The target is the preprotein translocase subunit SecB from Companilactobacillus, possibly just one domain of it: MNTEQNKSILEFTNPVLKRAIFQPNPKFDKKNSKNIKMNLKTSNSGIDTKLEYHSSDVVLTVTNISSDDSLSSNEDPFVLIVSMAARFRWPESTPKDVEESFVRTNAPSLLLSYIRPLVSNITGLSEFGIQNIPFIDFTNSIED

The starting binder is an antibody Fv: VH: DVQLQESGPSLVKPSQTLSLTCSVTGDSISRGGWSWIRKFPGNRLEYMGYVSYFGFPYYNPSLKSRISITRDTSKNQYYLDLNSVTTEDTATYYCANEHFEYWGQGTLVTVSA VL: DIVLTQSPATLSVTPGNSVSLSCRASQSVDFFLHWYQQKSHESPRLLIKFFLLQDSGIPSRFSGSGSGTDFTLSINSVETEDFGMYFCQQDDSLPYTFGGGTKLEIK

Modelled complex:
Amino acid sequence: MNTEQNKSILEFTNPVLKRAIFQPNPKFDKKNSKNIKMNLKTSNSGIDTKLEYHSSDVVLTVTNISSDDSLSSNEDPFVLIVSMAARFRWPESTPKDVEESFVRTNAPSLLLSYIRPLVSNITGLSEFGIQNIPFIDFTNSIED
Amino acid sequence: DVQLQESGPSLVKPSQTLSLTCSVTGDSISRGGWSWIRKFPGNRLEYMGYVSYFGFPYYNPSLKSRISITRDTSKNQYYLDLNSVTTEDTATYYCANEHFEYWGQGTLVTVSA
Amino acid sequence: DIVLTQSPATLSVTPGNSVSLSCRASQSVDFFLHWYQQKSHESPRLLIKFFLLQDSGIPSRFSGSGSGTDFTLSINSVETEDFGMYFCQQDDSLPYTFGGGTKLEIK
């Protein structure tokens, strides 16, 4: 298999880093520690149809903050927030359900492939140990 | 340090197009996304839209057929055009980066006959 | 659109006392809730990002907390320079939205 024979109709710009925040928690107490969980959130700019192709800006954010948690907890060793974005495009002839899948599933999956090594490197350079993001099924994370 | 400054008319007649410019210094606008926000009398803030890092606009659906946001990277400026204005468009208009970390000083635009 | 409801609309306080400002979202905004201060004739200033992180240079008397749809900005020992408008803002979903604001004024 070579890239010319199996090239996807979904194209993307080089992903860019929108945010990278890593802040150790001075209140951290390892006696009360818990497993670090990573939360993922996708967003997009909607589908632009004004060109010969359809396109959308897609953003993936990864963080260990939960909407139900506070940084003041001494169970969390740090706050990590990483956001990356790219512009994705595909042929205007693409069926509507397929293009929705491009934006909600394929694009976030691709962005995660860039975020994983970044999170691993940032946390691996820290005193708290390397954190690796598992496989993620974006088909179940419908945000609208 | 990044600085933003709005410029344009302070008075616009109903049914005309409101055109504003944001001049950015201290960073290239090609390296980020850039927003327009307005504040109505009575302190209500409304997000109008942005032009993304990739040069593509997003518009608040409340304004969709009336608004245009564009950029000129060679001048390091981005623009707001709001068509068919009414007196309800009287507001202070702000430019800001995409997620509102840096704001311009704001410019009051009055729409009156 | 996600509606952010701030309460109270006006809060009168004697300097030195502590206050809490409320922001309630019409649906979860996860961690994408931010707080801004706007004094008379000035542009908004970011105070708290991601509901709990102080922005650079913000005095330690400002703190944020919350969960899900209910968020709080706390100001310990209000100073005279703190009077003005306070807005919450979400960037979880487009269009981004702001709360109606809380006016903090001297009692």
């Amino acid at each position: 298999m070579n890239t010319e024979q199996n090239k996807s109709i979904l194209e993307f710009t080089n992903p860019v880093l929108k945010r990278a925040i890593f802040q150790p928690n001075p209140k951290f107490d390892k006696k009360n520690s818990k497993n670090i969980k990573m939360n993922l959130k996708t967003s997009n700019s909607g589908i632009d149809t004004k060109l010969e192709y359809h396109s959308s800006d897609v953003v993936l954010t990864v963080t260990n903050i939960s909407s139900d948690d506070s940084l003041s907890s001494n169970e969390d060793p740090f706050v990590l927030i990483v956001s990356m974005a790219a512009r994705f495009r595909w042929p205007e002839s693409t069926p509507k359900d397929v293009e929705e899948s491009f934006v909600r599933t394929n694009a976030p999956s691709l962005l995660l492939s860039y975020i994983r090594p970044l999170v691993s490197n940032i946390t691996g350079l820290s005193e708290f140990g390397i954190q690796n993001i598992p496989f993620i099924d974006f088909t179940n994370s419908i945000e609208d | 340090d990044v600085q933003l400054q709005e410029s344009g008319p302070s008075l616009v007649k109903p049914s005309q197009t409101l055109s504003l410019t944001c001049s950015v210094t201290g960073d290239s606008i090609s390296r980020g996304g850039w927003s327009w926000i307005r504040k109505f009398p009575g302190n209500r803030l409304e997000y109008m839209g942005y032009v993304s890092y990739f040069g593509f606009p997003y518009y608040n659906p409340s304004l969709k057929s009336r608004i245009s946001i564009t950029r000129d990277t060679s001048k390091n400026q981005y623009y707001l055009d709001l068509n068919s204005v009414t007196t309800e468009d009287t507001a202070t208009y702000y430019c800001a980066n995409e997620h509102f970390e840096y704001w311009g000083q704001g410019t009051l635009v009055t729409v009156s006959a | 659109d996600i509606v952010l409801t701030q309460s109270p609309a006006t809060l009168s306080v004697t300097p030195g006392n502590s206050v809490s400002l409320s922001c309630r979202a019409s649906q979860s905004v996860d961690f994408f809730l931010h707080w801004y201060q706007q004094k008379s004739h000035e542009s908004p200033r970011l105070l708290i990002k991601f509901f709990l992180l102080q922005d650079s240079g913000i005095p330690s008397r400002f703190s944020g907390s919350g969960s899900g749809t209910d968020f709080t900005l706390s100001i310990n020992s209000v100073e005279t320079e703190d009077f003005g408008m306070y807005f919450c803002q979400q960037d979880d979903s487009l269009p981004y939205t702001f709360g109606g604001g809380t006016k903090l004024e001297i009692k």

The site lies across several strands of the target and their neighboring loops. It mixes charged residues (Lys18, Arg19, Lys41, Asp57, Arg87) with hydrophobic ones (Val16, Ile21, Ile65, Val79, Ile81). Binder residues are always marked VH or VL, all others belong to the target, and numbering runs sequentially along each chain.

Each round is compared with the parent, the best design up to that point. The structures and every shift in binding come from computation, with no experiment to confirm them.

Problem: What do VH S52D and VH F56L, both in CDR-H2, do together?

Solution: They are predicted to weaken binding sharply, so the parent stays. In the parent, VH Ser52 hydrogen-bonds to the target's Asp57 and VH Phe56 lies against Arg87. The variant cannot be placed reliably, so its contacts are unknown. Repulsion between two aspartates is a plausible cause, but this round cannot separate the substitutions.

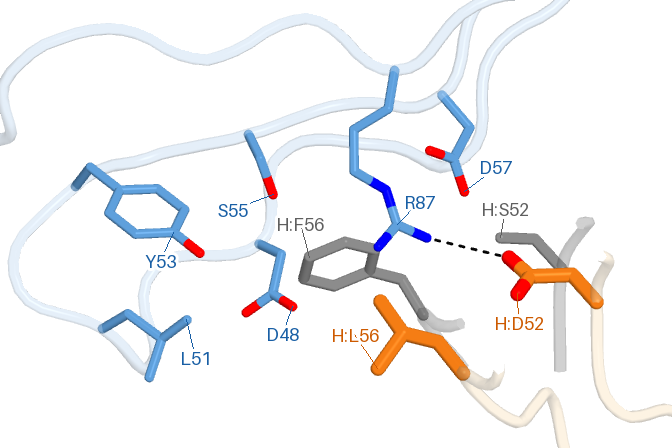
VH S52D and F56L near the target's Asp57 and Arg87, with old side chains in gray, new ones in orange and target residues in blue. Each close-up shows one of several predicted models, with close polar atoms joined by dashes; the description keeps to bonds found in a majority of the models.

Problem: How does VH H99F in CDR-H3 fare alongside VL D91E in CDR-L3?

Solution: The modelled interaction gets stronger, and both substitutions enter the parent. VH Phe99 gives up the histidine's hydrogen bond to Arg19 but now rests against both Lys18 and Arg19, whose long aliphatic stems can suit an aromatic ring. VL Glu91 keeps the salt bridge to Arg19, with one more methylene of reach. Either change, or both, could supply the gain.

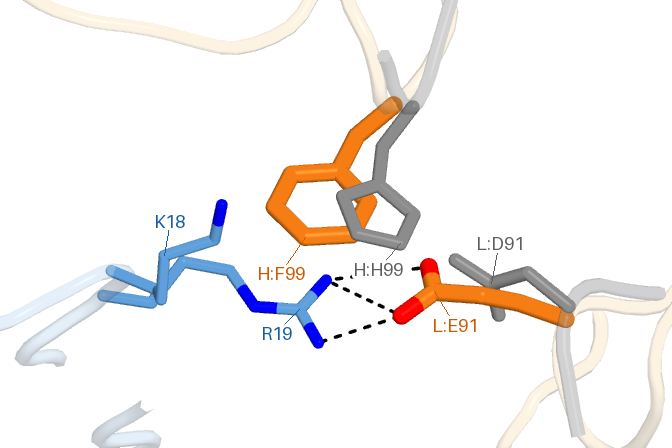
VH H99F and VL D91E beside the target's Lys18 and Arg19.

Problem: What follows from VH E101D in CDR-H3 together with the reversion VL E91D?

Solution: Predicted binding weakens, and neither is kept. VH position 101 has no lasting contact with the target in either form. VL Asp91 still pairs with Arg19, and VL Leu94 picks up a contact with Ser45. The longer glutamate may give a better salt bridge, although an indirect effect from VH Asp101 cannot be excluded.

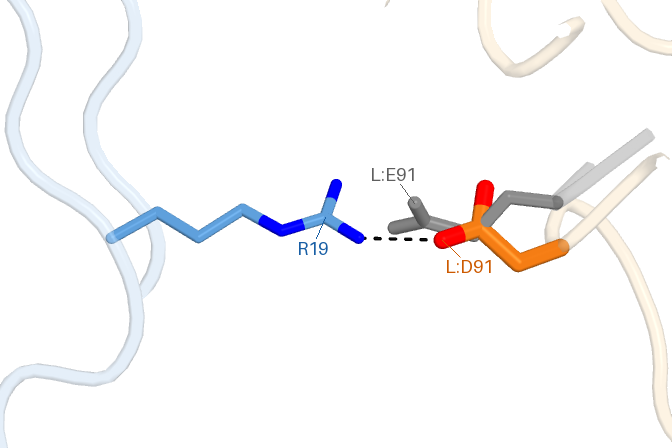
VL E91D next to the target's Arg19.

Problem: What happens when VL D92Y puts an aromatic ring in CDR-L3?

Solution: The modelled interaction is about as strong as before, and the parent stands. The salt bridge from VL Asp92 to Lys41 disappears. In its place, the tyrosine leans on Lys41, hydrogen-bonds to it through the backbone and forms another hydrogen bond with Glu143, while VL Phe51 loses touch with Ile65. The gains and losses seem to cancel.

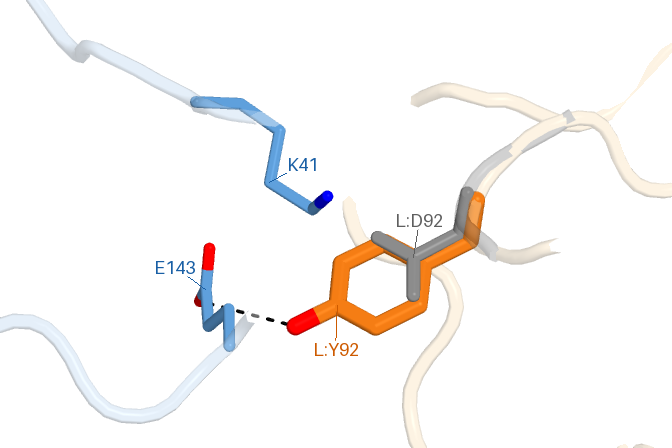
VL D92Y with the target's Lys41 and Glu143.

Problem: What is the effect of VL D30H in CDR-L1 combined with VL F50D in CDR-L2?

Solution: The modelled interaction gets much weaker, and the pair is dropped. VL Asp30 only grazes Lys41 and Ser67 in this parent, whereas the histidine rests on Lys41 and hydrogen-bonds to Glu143. VL Phe50 covers Arg19, Ile21 and Ile81. Its replacement forms a salt bridge with Arg19 and still meets Ile81, but leaves Ile21. Putting a charge on this hydrophobic patch is the likelier cost, though it is not tested alone here.

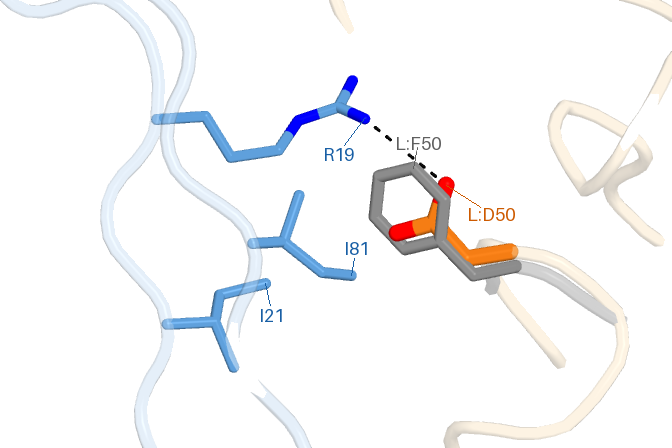
VL F50D among the target's Arg19, Ile21 and Ile81.

Problem: What does the larger ring of VH F56W do in CDR-H2?

Solution: It is predicted to weaken binding greatly and is not adopted. Tryptophan lies against Arg87 just as phenylalanine does, so the contacts do not explain the loss. The bulkier indole may be hard to accommodate here.

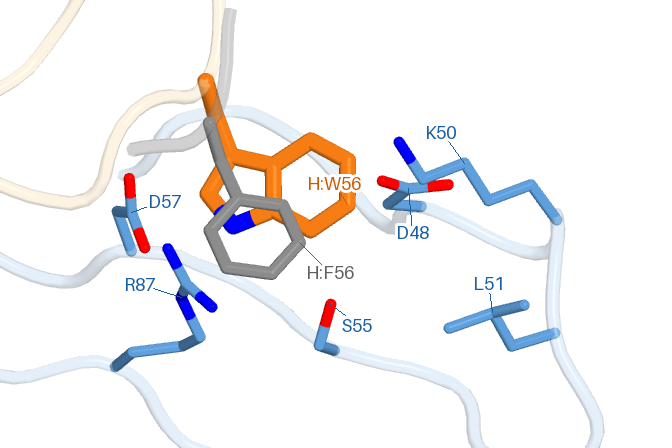
VH F56W near the target's Leu51, Asp57 and Arg87.

Problem: How do two asparagines fare, VH F56N in CDR-H2 and VH E98N in CDR-H3?

Solution: Computed binding falls steeply, so the parent is unchanged. VH Asn56 stays against Arg87, reaches Asp57 and hydrogen-bonds to both. VH Asn98, however, loses the glutamate's salt bridge to Lys18 and finds no stable partner. That missing charge pair is a reasonable suspect, but the two effects are not separated.

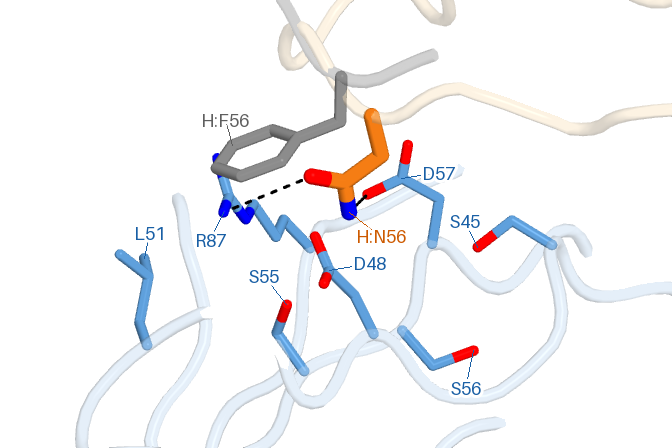
VH F56N with the target's Asp57 and Arg87.

Problem: What comes of pairing VH S52N in CDR-H2 with VL S93A in CDR-L3?

Solution: The pair is predicted to weaken binding and is discarded. VH Asn52 retains the hydrogen bond to Asp57, and VL position 93 has no persistent contact either way. VL Phe51 moves from Ile65 to Ser66 and Ser67. None of this clearly accounts for the decline, though asparagine may fit less neatly than serine.

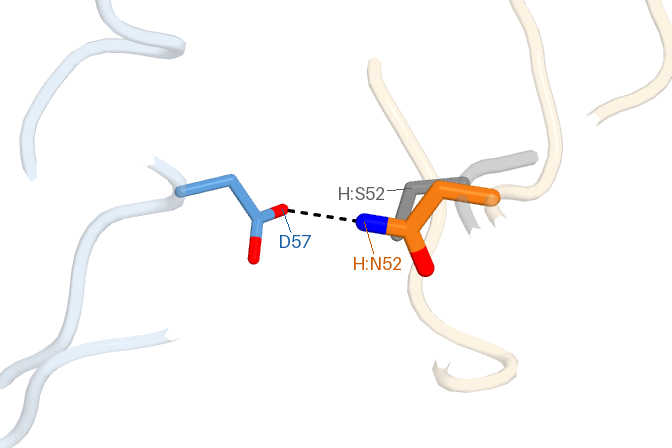
VH S52N beside the target's Asp57.

Problem: Does VH Y53W, in CDR-H2, change anything?

Solution: Predicted binding holds level, and the parent keeps its tyrosine. Both rings sit against Val16, while elsewhere VL Phe51 lets go of Ile65. The extra aromatic surface finds no new partner, which may be why it adds nothing.

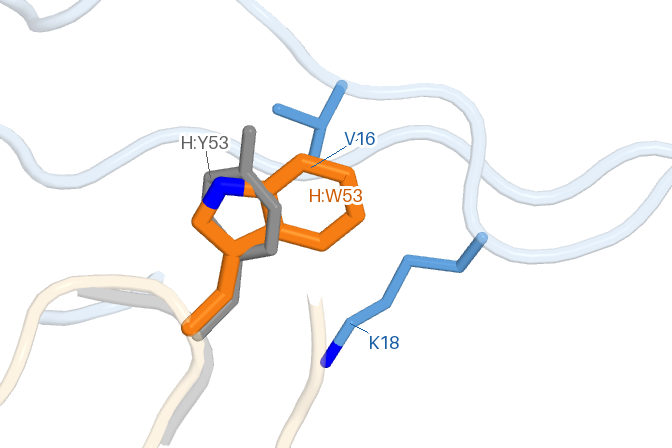
VH Y53W near the target's Val16 and Lys18.

Problem: What happens when VL D92N removes a charge from CDR-L3?

Solution: The modelled interaction hardly changes, and the substitution is left behind. The salt bridge to Lys41 becomes a neutral hydrogen bond. Taken with the tyrosine result, this suggests that a polar contact with Lys41 serves about as well as a charge pair.

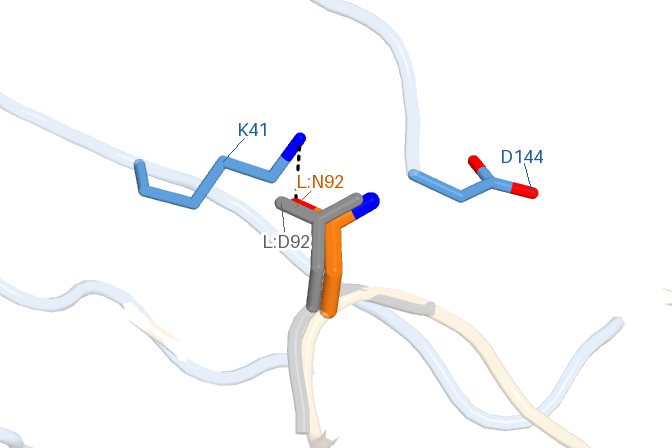
VL D92N with the target's Lys41 and Asp144.

Problem: And what of the neighboring substitution, VL S93T?

Solution: It makes no real difference to predicted binding, so the parent remains. Neither serine nor threonine engages the target consistently, leaving the added methyl group little to do. The contact between VL Phe51 and Ile65 is lost again, at no evident cost.

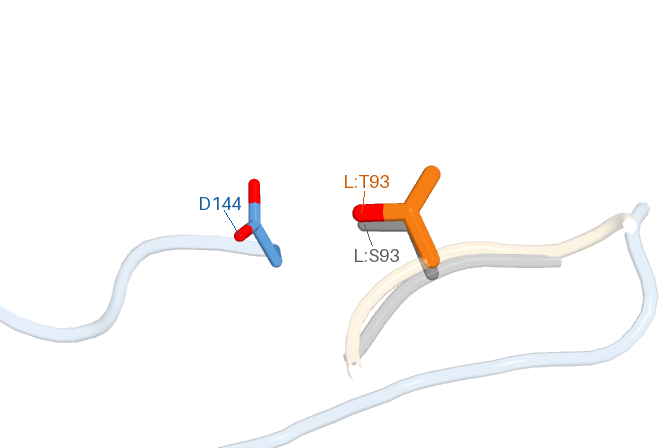
VL S93T and the target's Asp144.

Problem: What does VH S52D do on its own?

Solution: The modelled interaction becomes far weaker, and serine is retained. A hydrogen bond donor to Asp57 is replaced by a negative charge right beside it, and nearby VH Phe54 loses its contacts with Asp57 and Ala85. Repulsion probably disturbs this part of the loop. It could also be enough to explain the first round, without any contribution from VH F56L.

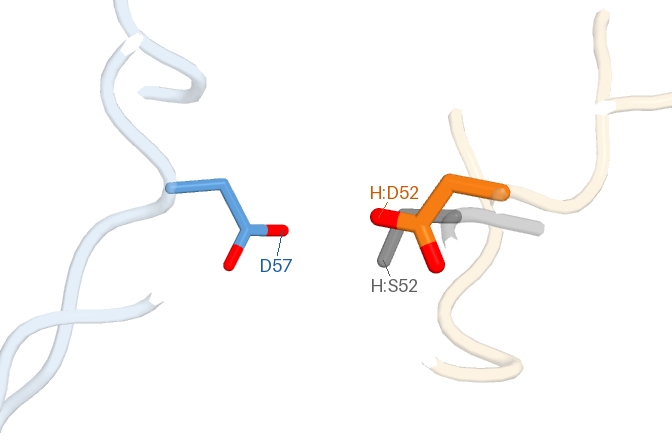
VH S52D next to the target's Asp57.

Problem: How does VL F31I, a branched side chain in place of a ring, fare in CDR-L1?

Solution: It is predicted to strengthen binding and joins the parent. The phenylalanine touches Thr61, Thr63 and Ile65. Isoleucine gives up Thr61, keeps the other two, and adds Ser66 and Ile81. Next door, VL Asp30 gains hydrogen bonds with Ser67 that involve the backbone, and VL Phe51 shifts from Ile65 to Ser67. The more compact side chain appears to nestle between the target's isoleucines and let the loops settle together.

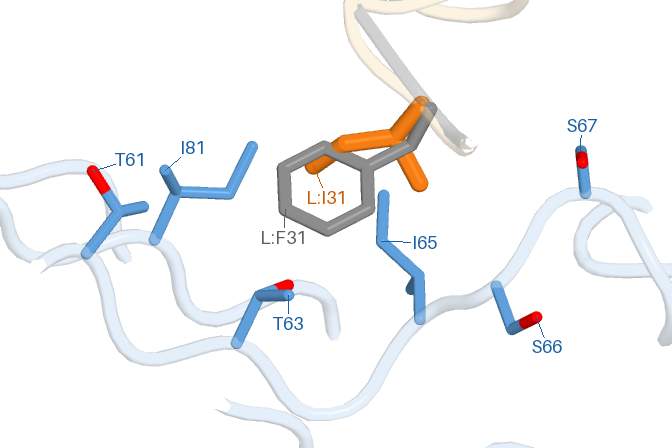
VL F31I among the target's Thr61, Thr63, Ile65, Ser66, Ser67 and Ile81.

Problem: What results from shrinking a CDR-H2 side chain with VH Y53V?

Solution: Computed binding stays about the same, and the substitution is not carried forward. Tyrosine rests on Val16, while valine only brushes Val16 and Lys18. Since neither enlarging nor shrinking this residue matters much, its contact probably contributes little.

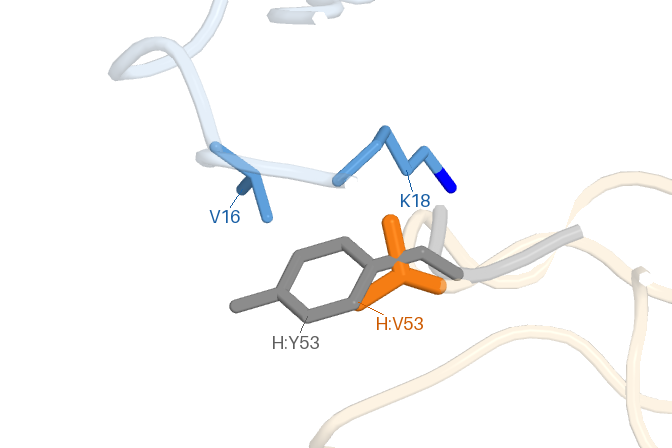
VH Y53V near the target's Val16 and Lys18.

Problem: What does a small polar residue, VH F56S, do in the same loop?

Solution: The modelled interaction is essentially unchanged, and the parent stays. VH Phe56 now lies against the target's Leu51 and Arg87. Serine gives up both and hydrogen-bonds to Asp57, apparently an even trade. A ring is therefore not essential here, which adds to the suspicion that VH E98N drove the loss with the two asparagines.

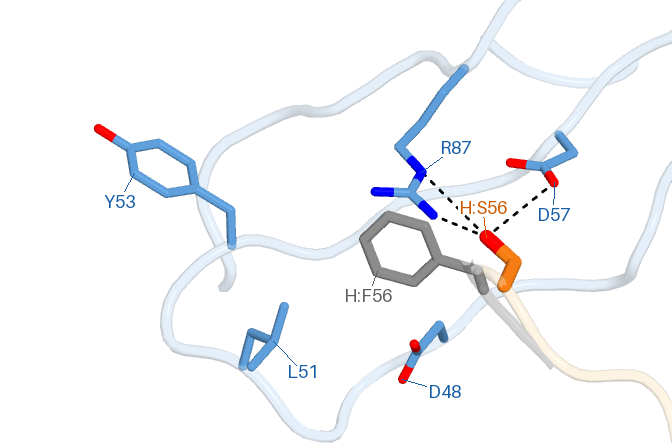
VH F56S near the target's Leu51, Asp57 and Arg87.

Problem: What happens when VL F50K brings a positive charge into CDR-L2?

Solution: A large weakening of binding is predicted, and phenylalanine stays. Lysine abandons Arg19, Ile21 and Ile81 and makes only glancing contact with Asp69. The binder shifts on the target: VL Phe51 moves onto Ile21 and Ile81, VL Ile31 loses Ile81, and VL Asp30 loses its backbone hydrogen bond to Ser67. Together with the aspartate variant, this suggests that the patch wants hydrophobic cover and takes poorly to either charge.

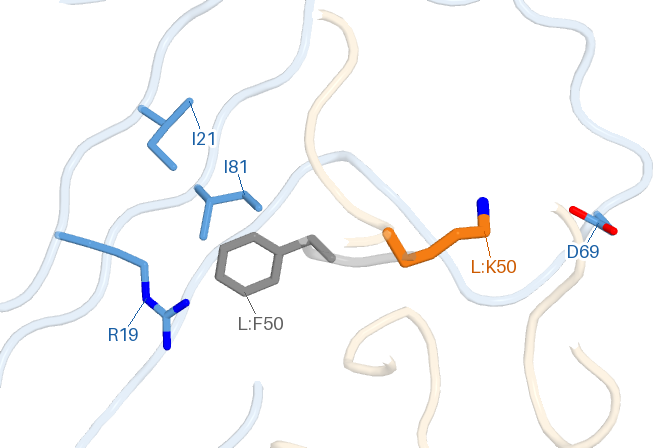
VL F50K with the target's Arg19, Ile21, Asp69 and Ile81.

Problem: What is the effect of lengthening a CDR-L2 acid with VL D55E?

Solution: Predicted binding is about equal, so the parent is kept. Neither acid makes sustained contact with the target, and the extra reach seems to find nothing.

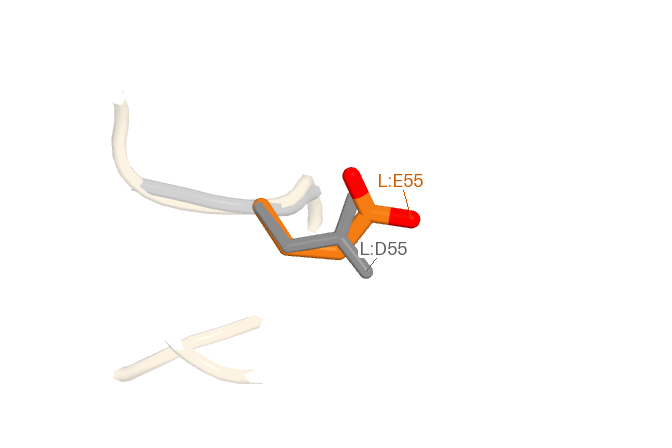
VL D55E, with no target residue close enough to be drawn.

The best design carries VH H99F, VL D91E and VL F31I. It has a confidently modelled interface and is predicted to bind much more strongly than the starting Fv: VH: DVQLQESGPSLVKPSQTLSLTCSVTGDSISRGGWSWIRKFPGNRLEYMGYVSYFGFPYYNPSLKSRISITRDTSKNQYYLDLNSVTTEDTATYYCANEFFEYWGQGTLVTVSA VL: DIVLTQSPATLSVTPGNSVSLSCRASQSVDIFLHWYQQKSHESPRLLIKFFLLQDSGIPSRFSGSGSGTDFTLSINSVETEDFGMYFCQQEDSLPYTFGGGTKLEIK

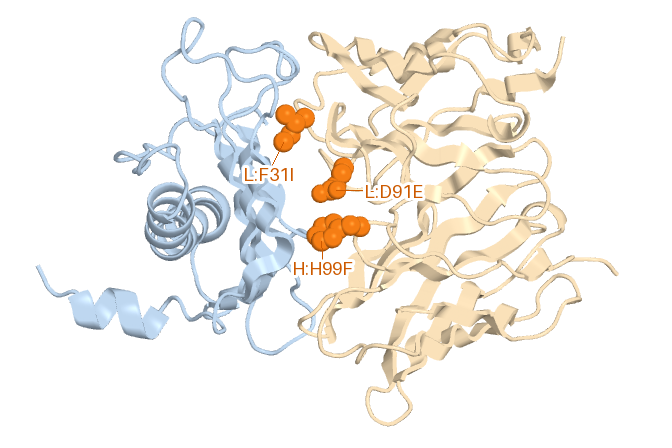
The whole final complex, with the target in pale blue, the binder in pale orange and the side chains that differ from the start as orange spheres.

The predictions favor hydrophobic cover for the target's Ile21, Ile65 and Ile81, supplied by an aromatic ring at VL position 50 and a compact, branched isoleucine at VL position 31. Around Lys18 and Arg19, they favor VH Phe99 flanked by acids, with VH Glu98 reaching the lysine and VL Glu91 the arginine, though none of these was tested alone. Facing Asp57, they favor a small, neutral hydrogen bond donor such as VH Ser52. VH Phe54 and VL Phe32 also make contacts throughout the starting and final interfaces, but were never varied.

There is more freedom at VH position 53 and VL position 92, and VH position 56 accepts serine as well as phenylalanine. The predictions argue against an acid at VH position 52, tryptophan at VH position 56, either charge at VL position 50, and probably the loss of the acid at VH position 98.